Side-chain swaps in a nanobody against a helical site on serine--tRNA ligase

The chemical problem at this site is that greasy and charged side chains sit close together. Leucines and methionines lie along helices crowded with lysines and glutamates, so a binder covering the hydrophobic surface also has to accommodate the charges. The target was serine--tRNA ligase from a Marine Group I thaumarchaeote, and the sequence used may be just one domain of it.

Target sequence: MKNRQRKNLRRQGAIERIEPTIEKYEKILPAEKELLKLMRKEKDLPPNNIPMMEKKIKQFEKKLERAKNTLENTKANLNG

Starting nanobody (VHH): QVQLQESGGGLVQPGGSLRLSCAASGSGYTIKEMGWYRQDPGKGRELVALINAFGFPDYAGSVKGRFTISRDNAKNTVYLEMSSLKPEDTAVYYCNAFAKDSSGVTTVFWGQGTQVTVSS

Computed backbone of the complex, before any changes:
Amino acid sequence: MKNRQRKNLRRQGAIERIEPTIEKYEKILPAEKELLKLMRKEKDLPPNNIPMMEKKIKQFEKKLERAKNTLENTKANLNG
Amino acid sequence: QVQLQESGGGLVQPGGSLRLSCAASGSGYTIKEMGWYRQDPGKGRELVALINAFGFPDYAGSVKGRFTISRDNAKNTVYLEMSSLKPEDTAVYYCNAFAKDSSGVTTVFWGQGTQVTVSS
């Protein structure tokens, strides 16, 4: 079936674009969380560093969640 | 030991522009987050901008839209491009860096500061 083959090629292309983004954010998040822990202990930093880092981490978490959901939906449609 | 050297400060009129640079040096360290801070005499330090090792920036509200932080990881150098400068931006500007040593311990290092004066 030519139509199913075309849909699967498009879905595989989308997967190949999304997976590197997920891998990137999965490295960023633990690194940023580790730095936040160090910033909380550091006396020489101004107190507004903490809210800024917390907001940044939440934004990355949302981006990662959206990317994972899109990937799961795309993979679920590969054989459908 | 990481050493940080700021440059690019000076005297500028309101509405003007400056570009600050901060080069990090020291063997055996991996530079993580870098940032710019500023301090008025007799006041505490204020966060201006941060940039992580992946190039993601963030800004204090007072400078957002006017200042741009960037970095060159090959040179371990962070930049602050300041535009639409106001007298309120007058301060000593410090860079810092969080740097991880060969034992996996991360600490913060500071530069000596560069003066920025915005005055008619």

Nothing here was measured: every structure and every outcome is a computed prediction. Numbering is sequential along each chain and follows no antibody scheme. Swaps were always in the binder, and target residues are marked as such. Each variant was made from, and compared with, the best design so far, called the reference, which at first was the starting nanobody.

1. This variant combined L50N in CDR2 with T106R in CDR3. L50 had packed against target M52, and T106 against target L38. The modelled interface after these swaps was plausibly far less stable, and the reference was kept. No reliable pose emerged, so the new contacts are unknown. Both swaps put more polar groups beside hydrophobic target residues, which may have been costly, but their effects cannot be separated.

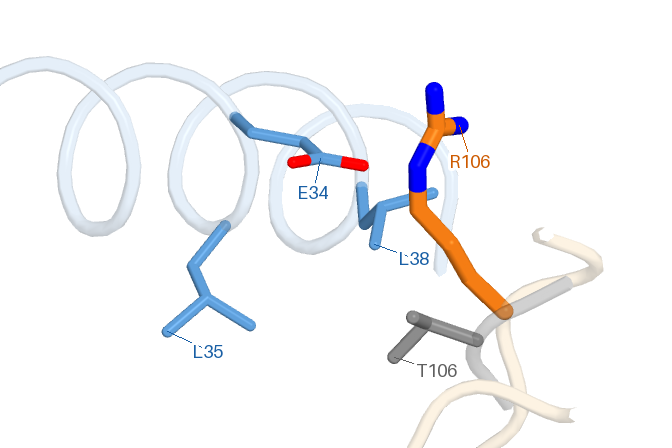
T106R laid onto the earlier design's pose near target E34, L35 and L38, with the old side chain gray, the new one orange and target residues blue. Only one of the repeated predictions is pictured each time, with dashes for its possible hydrogen bonds; the text counts only contacts that most of the models share.

2. D58N in CDR2 came with N96T in CDR3. D58 had rested on target M52, while N96 only grazed target L45. With the pair in place, predicted binding fell sharply, and neither swap was kept. The binder could not be placed with confidence, leaving no contacts to explain why such modest chemical changes cost so much.

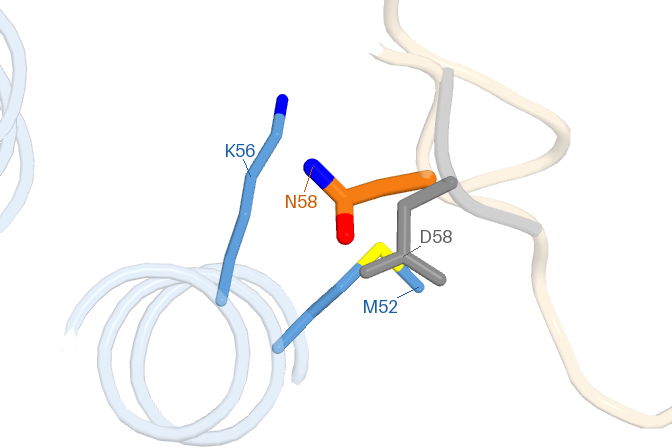
D58N laid onto the earlier design's pose, beside target M52 and K56.

3. E33P replaced a CDR1 glutamate that lay against target L35 and M39, close to the like charge of target E32. This binder was expected to bind about as avidly as the reference, which stayed. P33 kept target L35 but not M39, which binder L50 picked up, and the contacts of binder Y37, F54 and F56 also shifted. Relief from charge repulsion may have been offset by the altered packing.

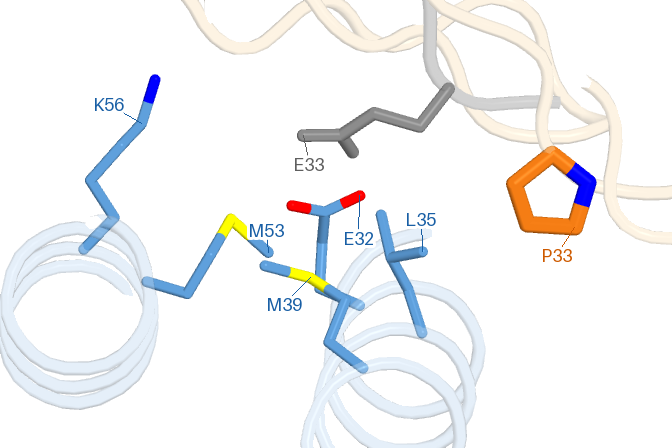
E33P among target E32, L35, M39, M53 and K56.

4. K32H and E33D changed neighbors in CDR1. K32 had no steady target contact, and E33 sat on target L35 and M39, near target E32. It seemed that the swaps left predicted affinity about where it was, so the reference stood. H32 brushed target A31, and the shorter D33 kept target L35, lost M39 and remained near E32. Binder L47 gained a backbone hydrogen bond to target N48 and binder K100 a salt bridge to target E34, while binder W110 left target D44. Gains and losses may have cancelled.

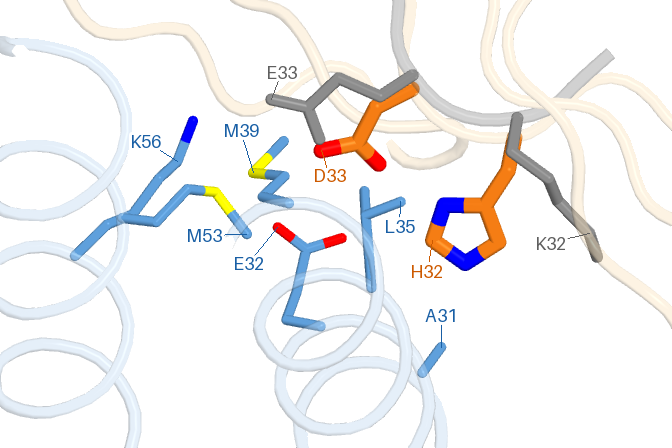
E33D and K32H with target A31, E32, L35, M39, M53 and K56.

5. D58T and N96Y replaced the CDR2 aspartate lying on target M52 and the CDR3 asparagine at the edge of target L45. The resulting nanobody was predicted to be a looser binder than the reference and was set aside. Its pose was too uncertain for contacts to be read. A branched side chain at 58 or a large ring at 96 could have fitted poorly.

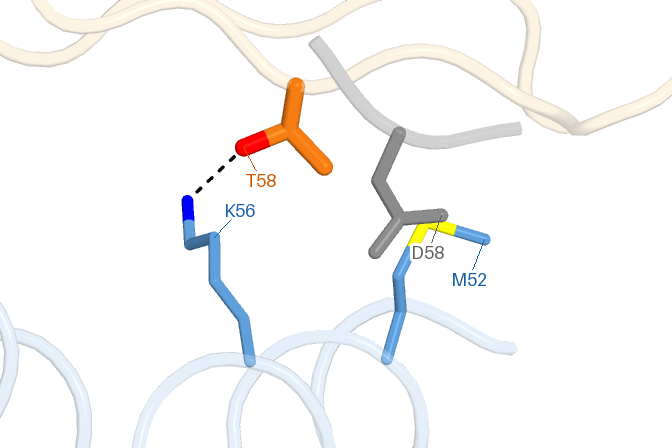
D58T next to target M52 and K56.

6. Y59H in CDR2 was paired with T106R in CDR3. Y59 had made only glancing contact with target M52, and T106 had packed against target L38. The computed interface was plausibly much less stable, and both swaps were dropped. No dependable binding geometry was found. T106R was shared with variant 1, which casts suspicion on a long, charged side chain beside that leucine, although it was never tested alone.

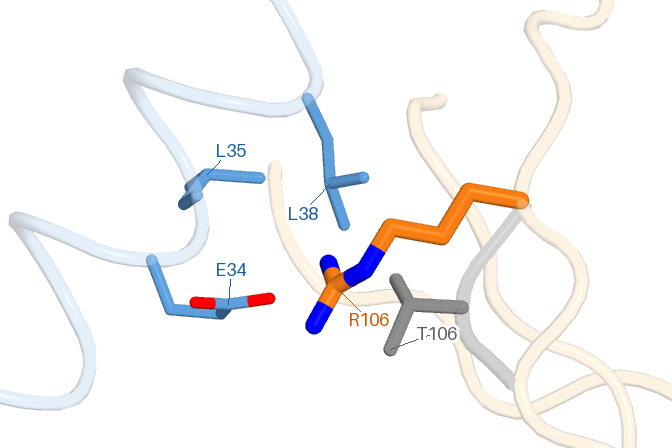
T106R facing target E34, L35 and L38.

7. K32L and E33D were made together in CDR1. K32 had lacked a steady partner, and E33 had touched target L35 and M39 near target E32. With these swaps in place, predicted binding rose, and the variant became the reference. L32 had no steady contact either, and D33 lay on target L35, still close to E32. Binder P57 gained a backbone hydrogen bond to target K56. Variant 4 differed only in having histidine at 32, so leucine appeared to matter alongside D33, perhaps by influencing the shape of the loop.

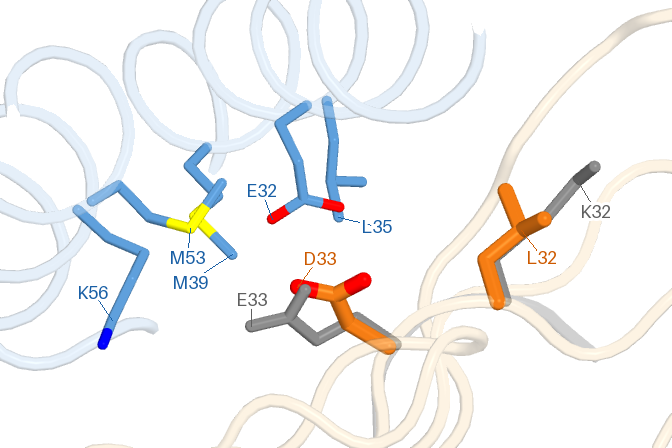
E33D and K32L with target E32, L35, M39, M53 and K56.

8. N96W and T107W put tryptophans into CDR3, where N96 had just reached target L45 and T107 had skimmed target L38. This binder was expected to bind far less avidly than the reference and was discarded. It had no well-defined pose. The large rings may have crowded the interface or reshaped the loop, since a light contact does not guarantee spare room.

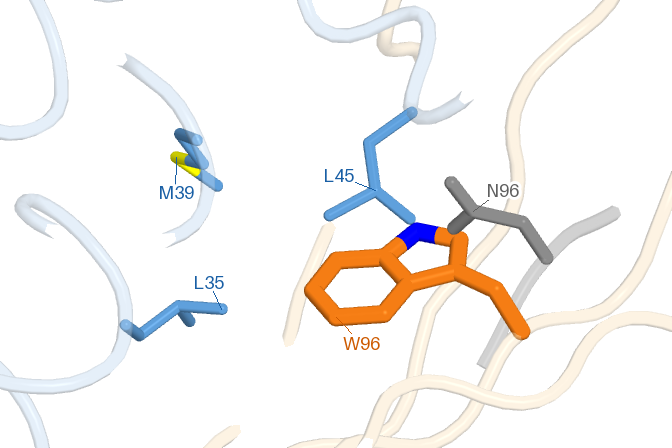
N96W near target L35, M39 and L45.

9. D33E restored the CDR1 glutamate, and F54H changed a ring in CDR2. D33 had touched target L35 near E32, and F54 had leaned on target K27 and I28. The pair appeared to leave predicted affinity lower and was not kept. E33 regained target M39 but stayed near the like charge, H54 retained only target I28, and the hydrogen bond from binder P57 to target K56 disappeared. Losing that bond or some packing at 54 could explain the drop, though neither swap was isolated.

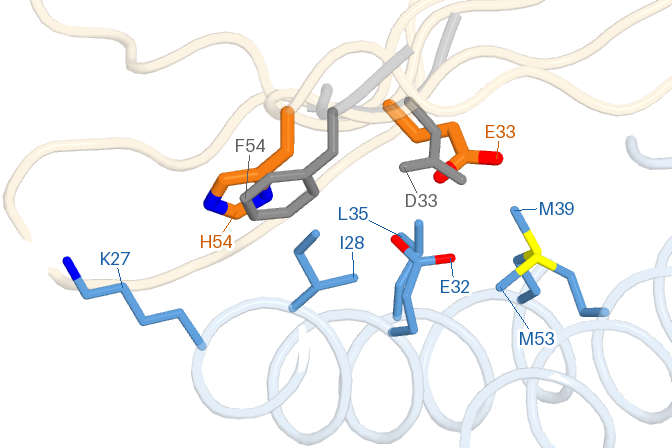
D33E and F54H with target K27, I28, E32, L35, M39 and M53.

10. N52K in CDR2 came with T106S in CDR3. N52 had lain against target E32, and T106 against target L38. The result was predicted to be a much looser binder than the reference, which was retained. Lysine might have been expected to pair with the glutamate, but there was no trustworthy pose to show it. It may have been too long for the space or repelled by target K56, and serine also gave up threonine's methyl group.

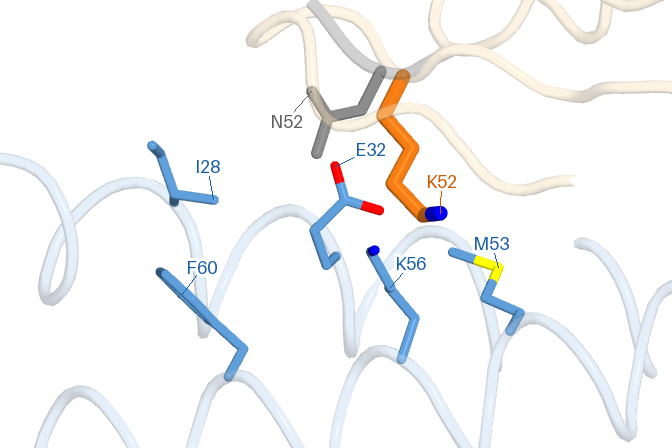
N52K among target I28, E32, M53, K56 and F60.

11. D58S alone shortened a CDR2 side chain that packed against target M52 and K56. The modelled interface after this swap was plausibly more stable, and S58 joined L32 and D33 in the reference. Serine touched the same target residues only lightly, so no new contact explained the gain. Perhaps a small neutral side chain was easier to fit beside the methionine than a carboxylate, which is costly to strip of water.

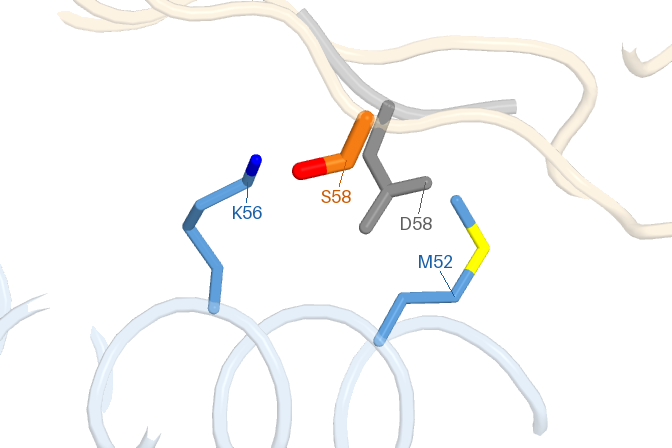
D58S beside target M52 and K56.

12. S58G in CDR2 was combined with F98H in CDR3. S58 had grazed target M52 and K56, whereas F98 had nestled among target L35, L38, M39 and L45. With both in place, computed binding fell steeply, and the reference was unchanged. The complex could not be modelled confidently. A smaller, polar ring in that hydrophobic cluster is a likely cause, but added flexibility from glycine cannot be excluded.

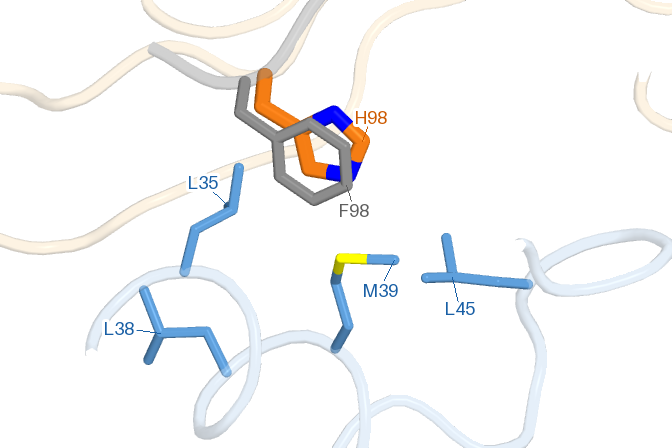
F98H with target L35, L38, M39 and L45.

13. T106F alone replaced the CDR3 threonine resting on target L38. This binder was expected to bind much less avidly than the reference and was not carried forward. No convincing pose was obtained, but here the loss belonged to a single swap. Although phenylalanine generally packs well with leucine, its rigid ring may not have suited the space at this position.

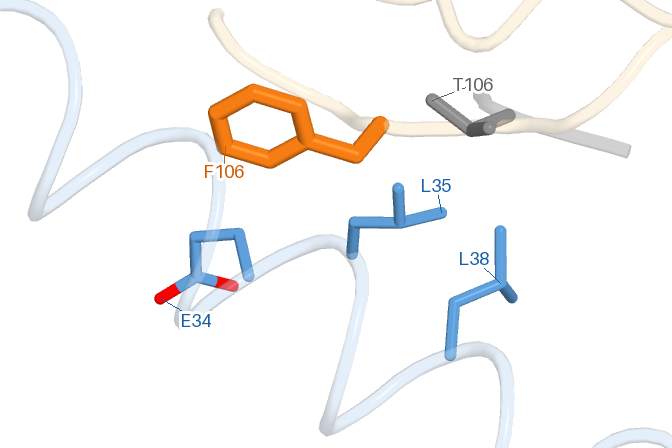
T106F near target E34, L35 and L38.

14. D33M in CDR1 came with Y59F in CDR2. D33 had touched target L35 near E32, and Y59 had brushed target M52. The swaps seemed to leave predicted affinity essentially unchanged and were not adopted. M33 reached target L35, M39 and M53, while F59 behaved like the tyrosine. Elsewhere, binder L32 and L50 gained packing and binder N52 hydrogen-bonded to target E32. However, binder L47 lost its hydrogen bond to target N48, and binder F56 and F98 lost target Y25 and L38, respectively. Better local packing was apparently paid for in other places.

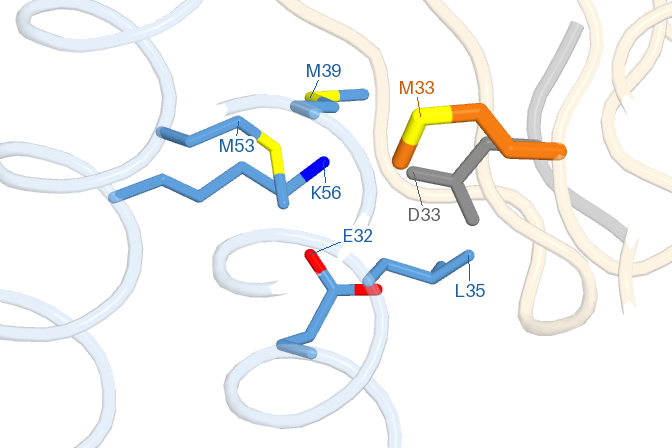
D33M among target E32, L35, M39, M53 and K56.

15. N96W and T106F placed aromatic rings in CDR3, where N96 had skimmed target L45 and T106 had met target L38. The resulting nanobody was predicted to be a far looser binder than the reference and was dropped. W96 now lay on target L35 and F106 on target E34. Binder F54, S58 and F98 gained contacts, but binder L47 lost its hydrogen bond to target N48, and binder L50 and N52 came away from target M53 and E32. The rings may have shifted the binder on the site, and T106F had already been harmful alone.

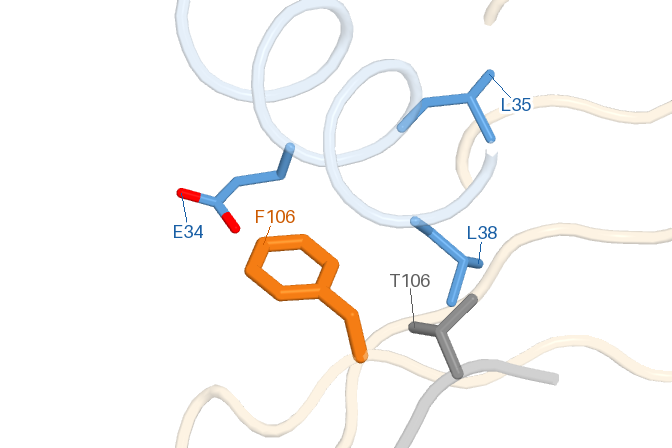
T106F alongside target E34, L35 and L38.

16. F56S and P57L changed adjacent CDR2 residues. F56 had packed against target K24, Y25, I28 and F60, and the backbone of P57 had hydrogen-bonded to target K56. The modelled interface afterwards was plausibly far less stable, so the reference stayed. L57 preserved the backbone bond and binder S58 settled onto target M52, but S56 retained only target F60. Lost aromatic packing is the simplest explanation, though removing proline may also have loosened the loop.

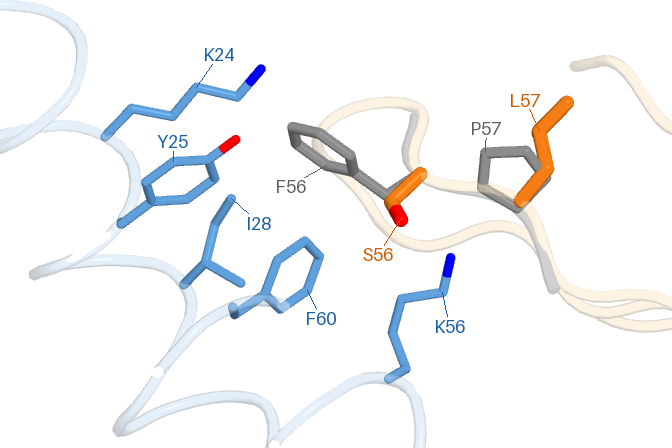
F56S and P57L with target K24, Y25, I28, K56 and F60.

17. F56N and S58N put amides into CDR2. F56 had spanned target K24, Y25, I28 and F60, and S58 had lightly touched target M52 and K56. With these swaps in place, predicted binding fell a long way, and neither was kept. N58 packed against both its neighbors and hydrogen-bonded to the backbone of target M52, while N56 held only target F60. As in variant 16, extra contact at 58 apparently could not make up for the missing ring.

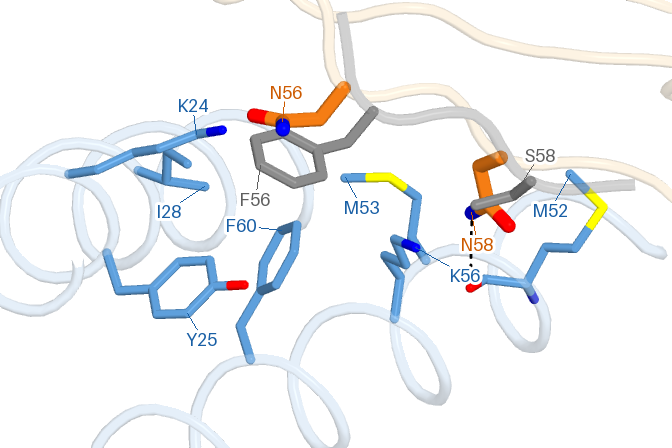
F56N and S58N with target K24, Y25, I28, M52, M53, K56 and F60.

18. A53S and F54D were made together in CDR2. A53 had no steady target contact, and F54 had rested on target I28. This binder was expected to bind more avidly than the reference and took its place. S53 grazed target I28, while D54 formed a salt bridge with target K24 and packed against target Y25 and I28. Binder F56 left those residues for target K56, which also gained packing from binder L50 and a salt bridge from binder D33. Better pairing with the target's lysines probably helped, although the two swaps were not tested separately.

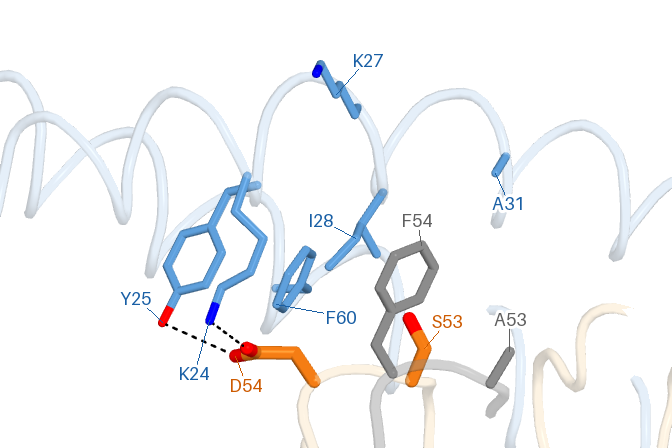
F54D and A53S with target K24, Y25, K27, I28, A31 and F60.

19. T106M and T107R changed neighboring CDR3 threonines. T106 had packed against target L38, and T107 had no steady contact in this reference. It seemed that the pair left predicted affinity about where it was, and the reference was kept. M106 extended over target E34, L35 and L38, and R107 just reached target L38, which binder F98 no longer touched. Flexible methionine may have fitted where a rigid ring had not, while merely trading one contact for another.

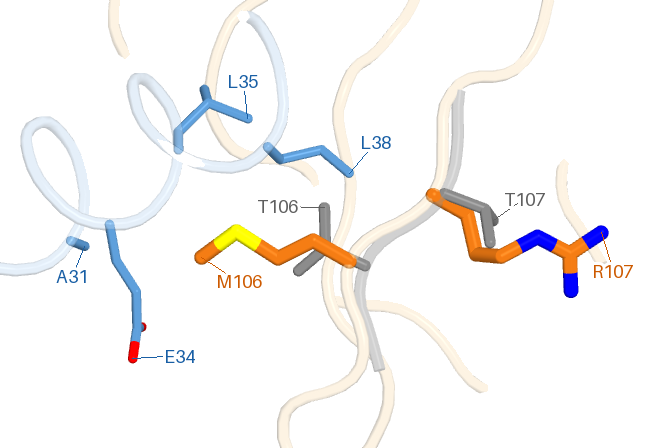
T106M and T107R with target A31, E34, L35 and L38.

The best design overall was variant 18, carrying K32L, E33D, A53S, F54D and D58S. It was predicted to bind far better than the starting nanobody, and its interface was modelled with confidence.

Final sequence: QVQLQESGGGLVQPGGSLRLSCAASGSGYTILDMGWYRQDPGKGRELVALINSDGFPSYAGSVKGRFTISRDNAKNTVYLEMSSLKPEDTAVYYCNAFAKDSSGVTTVFWGQGTQVTVSS

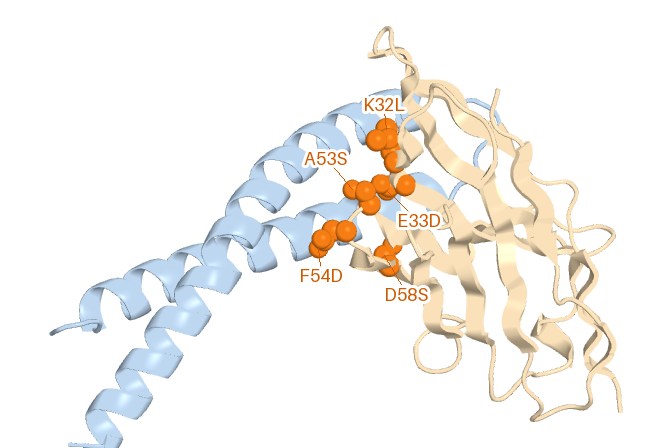
The whole final complex, with the target pale blue, the binder pale orange and the side chains that differ from the start as orange spheres.

For this target, the predictions favored hydrophobic cover for the leucines and methionines, with acidic partners for nearby lysines. Binder F98 covered target L35, L38, M39 and L45, and binder F56 ended up against target K56, Q59, F60 and K63. Both are best kept as phenylalanine, since every variant with a polar replacement fared much worse, though each carried a second swap. Binder Y37, L47 and W110 in the framework held the target stretch from L45 to M52, and binder V108 lay on target E42, but none of these was varied. Binder L50 added hydrophobic packing against target M53 and K56.

Among the polar positions, the favored design paired binder D54 with target K24 and binder D33 with target K56, accompanied by L32 and S53 in the binder's loops. Position 33 remained near target E32 and was fairly tolerant, as variants with proline or methionine held level. At binder position 58, small neutral serine gave the only predicted gain from a lone swap, and in the final model it hydrogen-bonded to the backbone of target M52.

The predictions argued most directly against phenylalanine at binder position 106, where threonine or flexible methionine was accommodated. On the weaker evidence of paired swaps, they also discouraged arginine or serine at 106, asparagine at 50, lysine at 52 and every replacement tried for binder N96, despite how little that residue touched the target.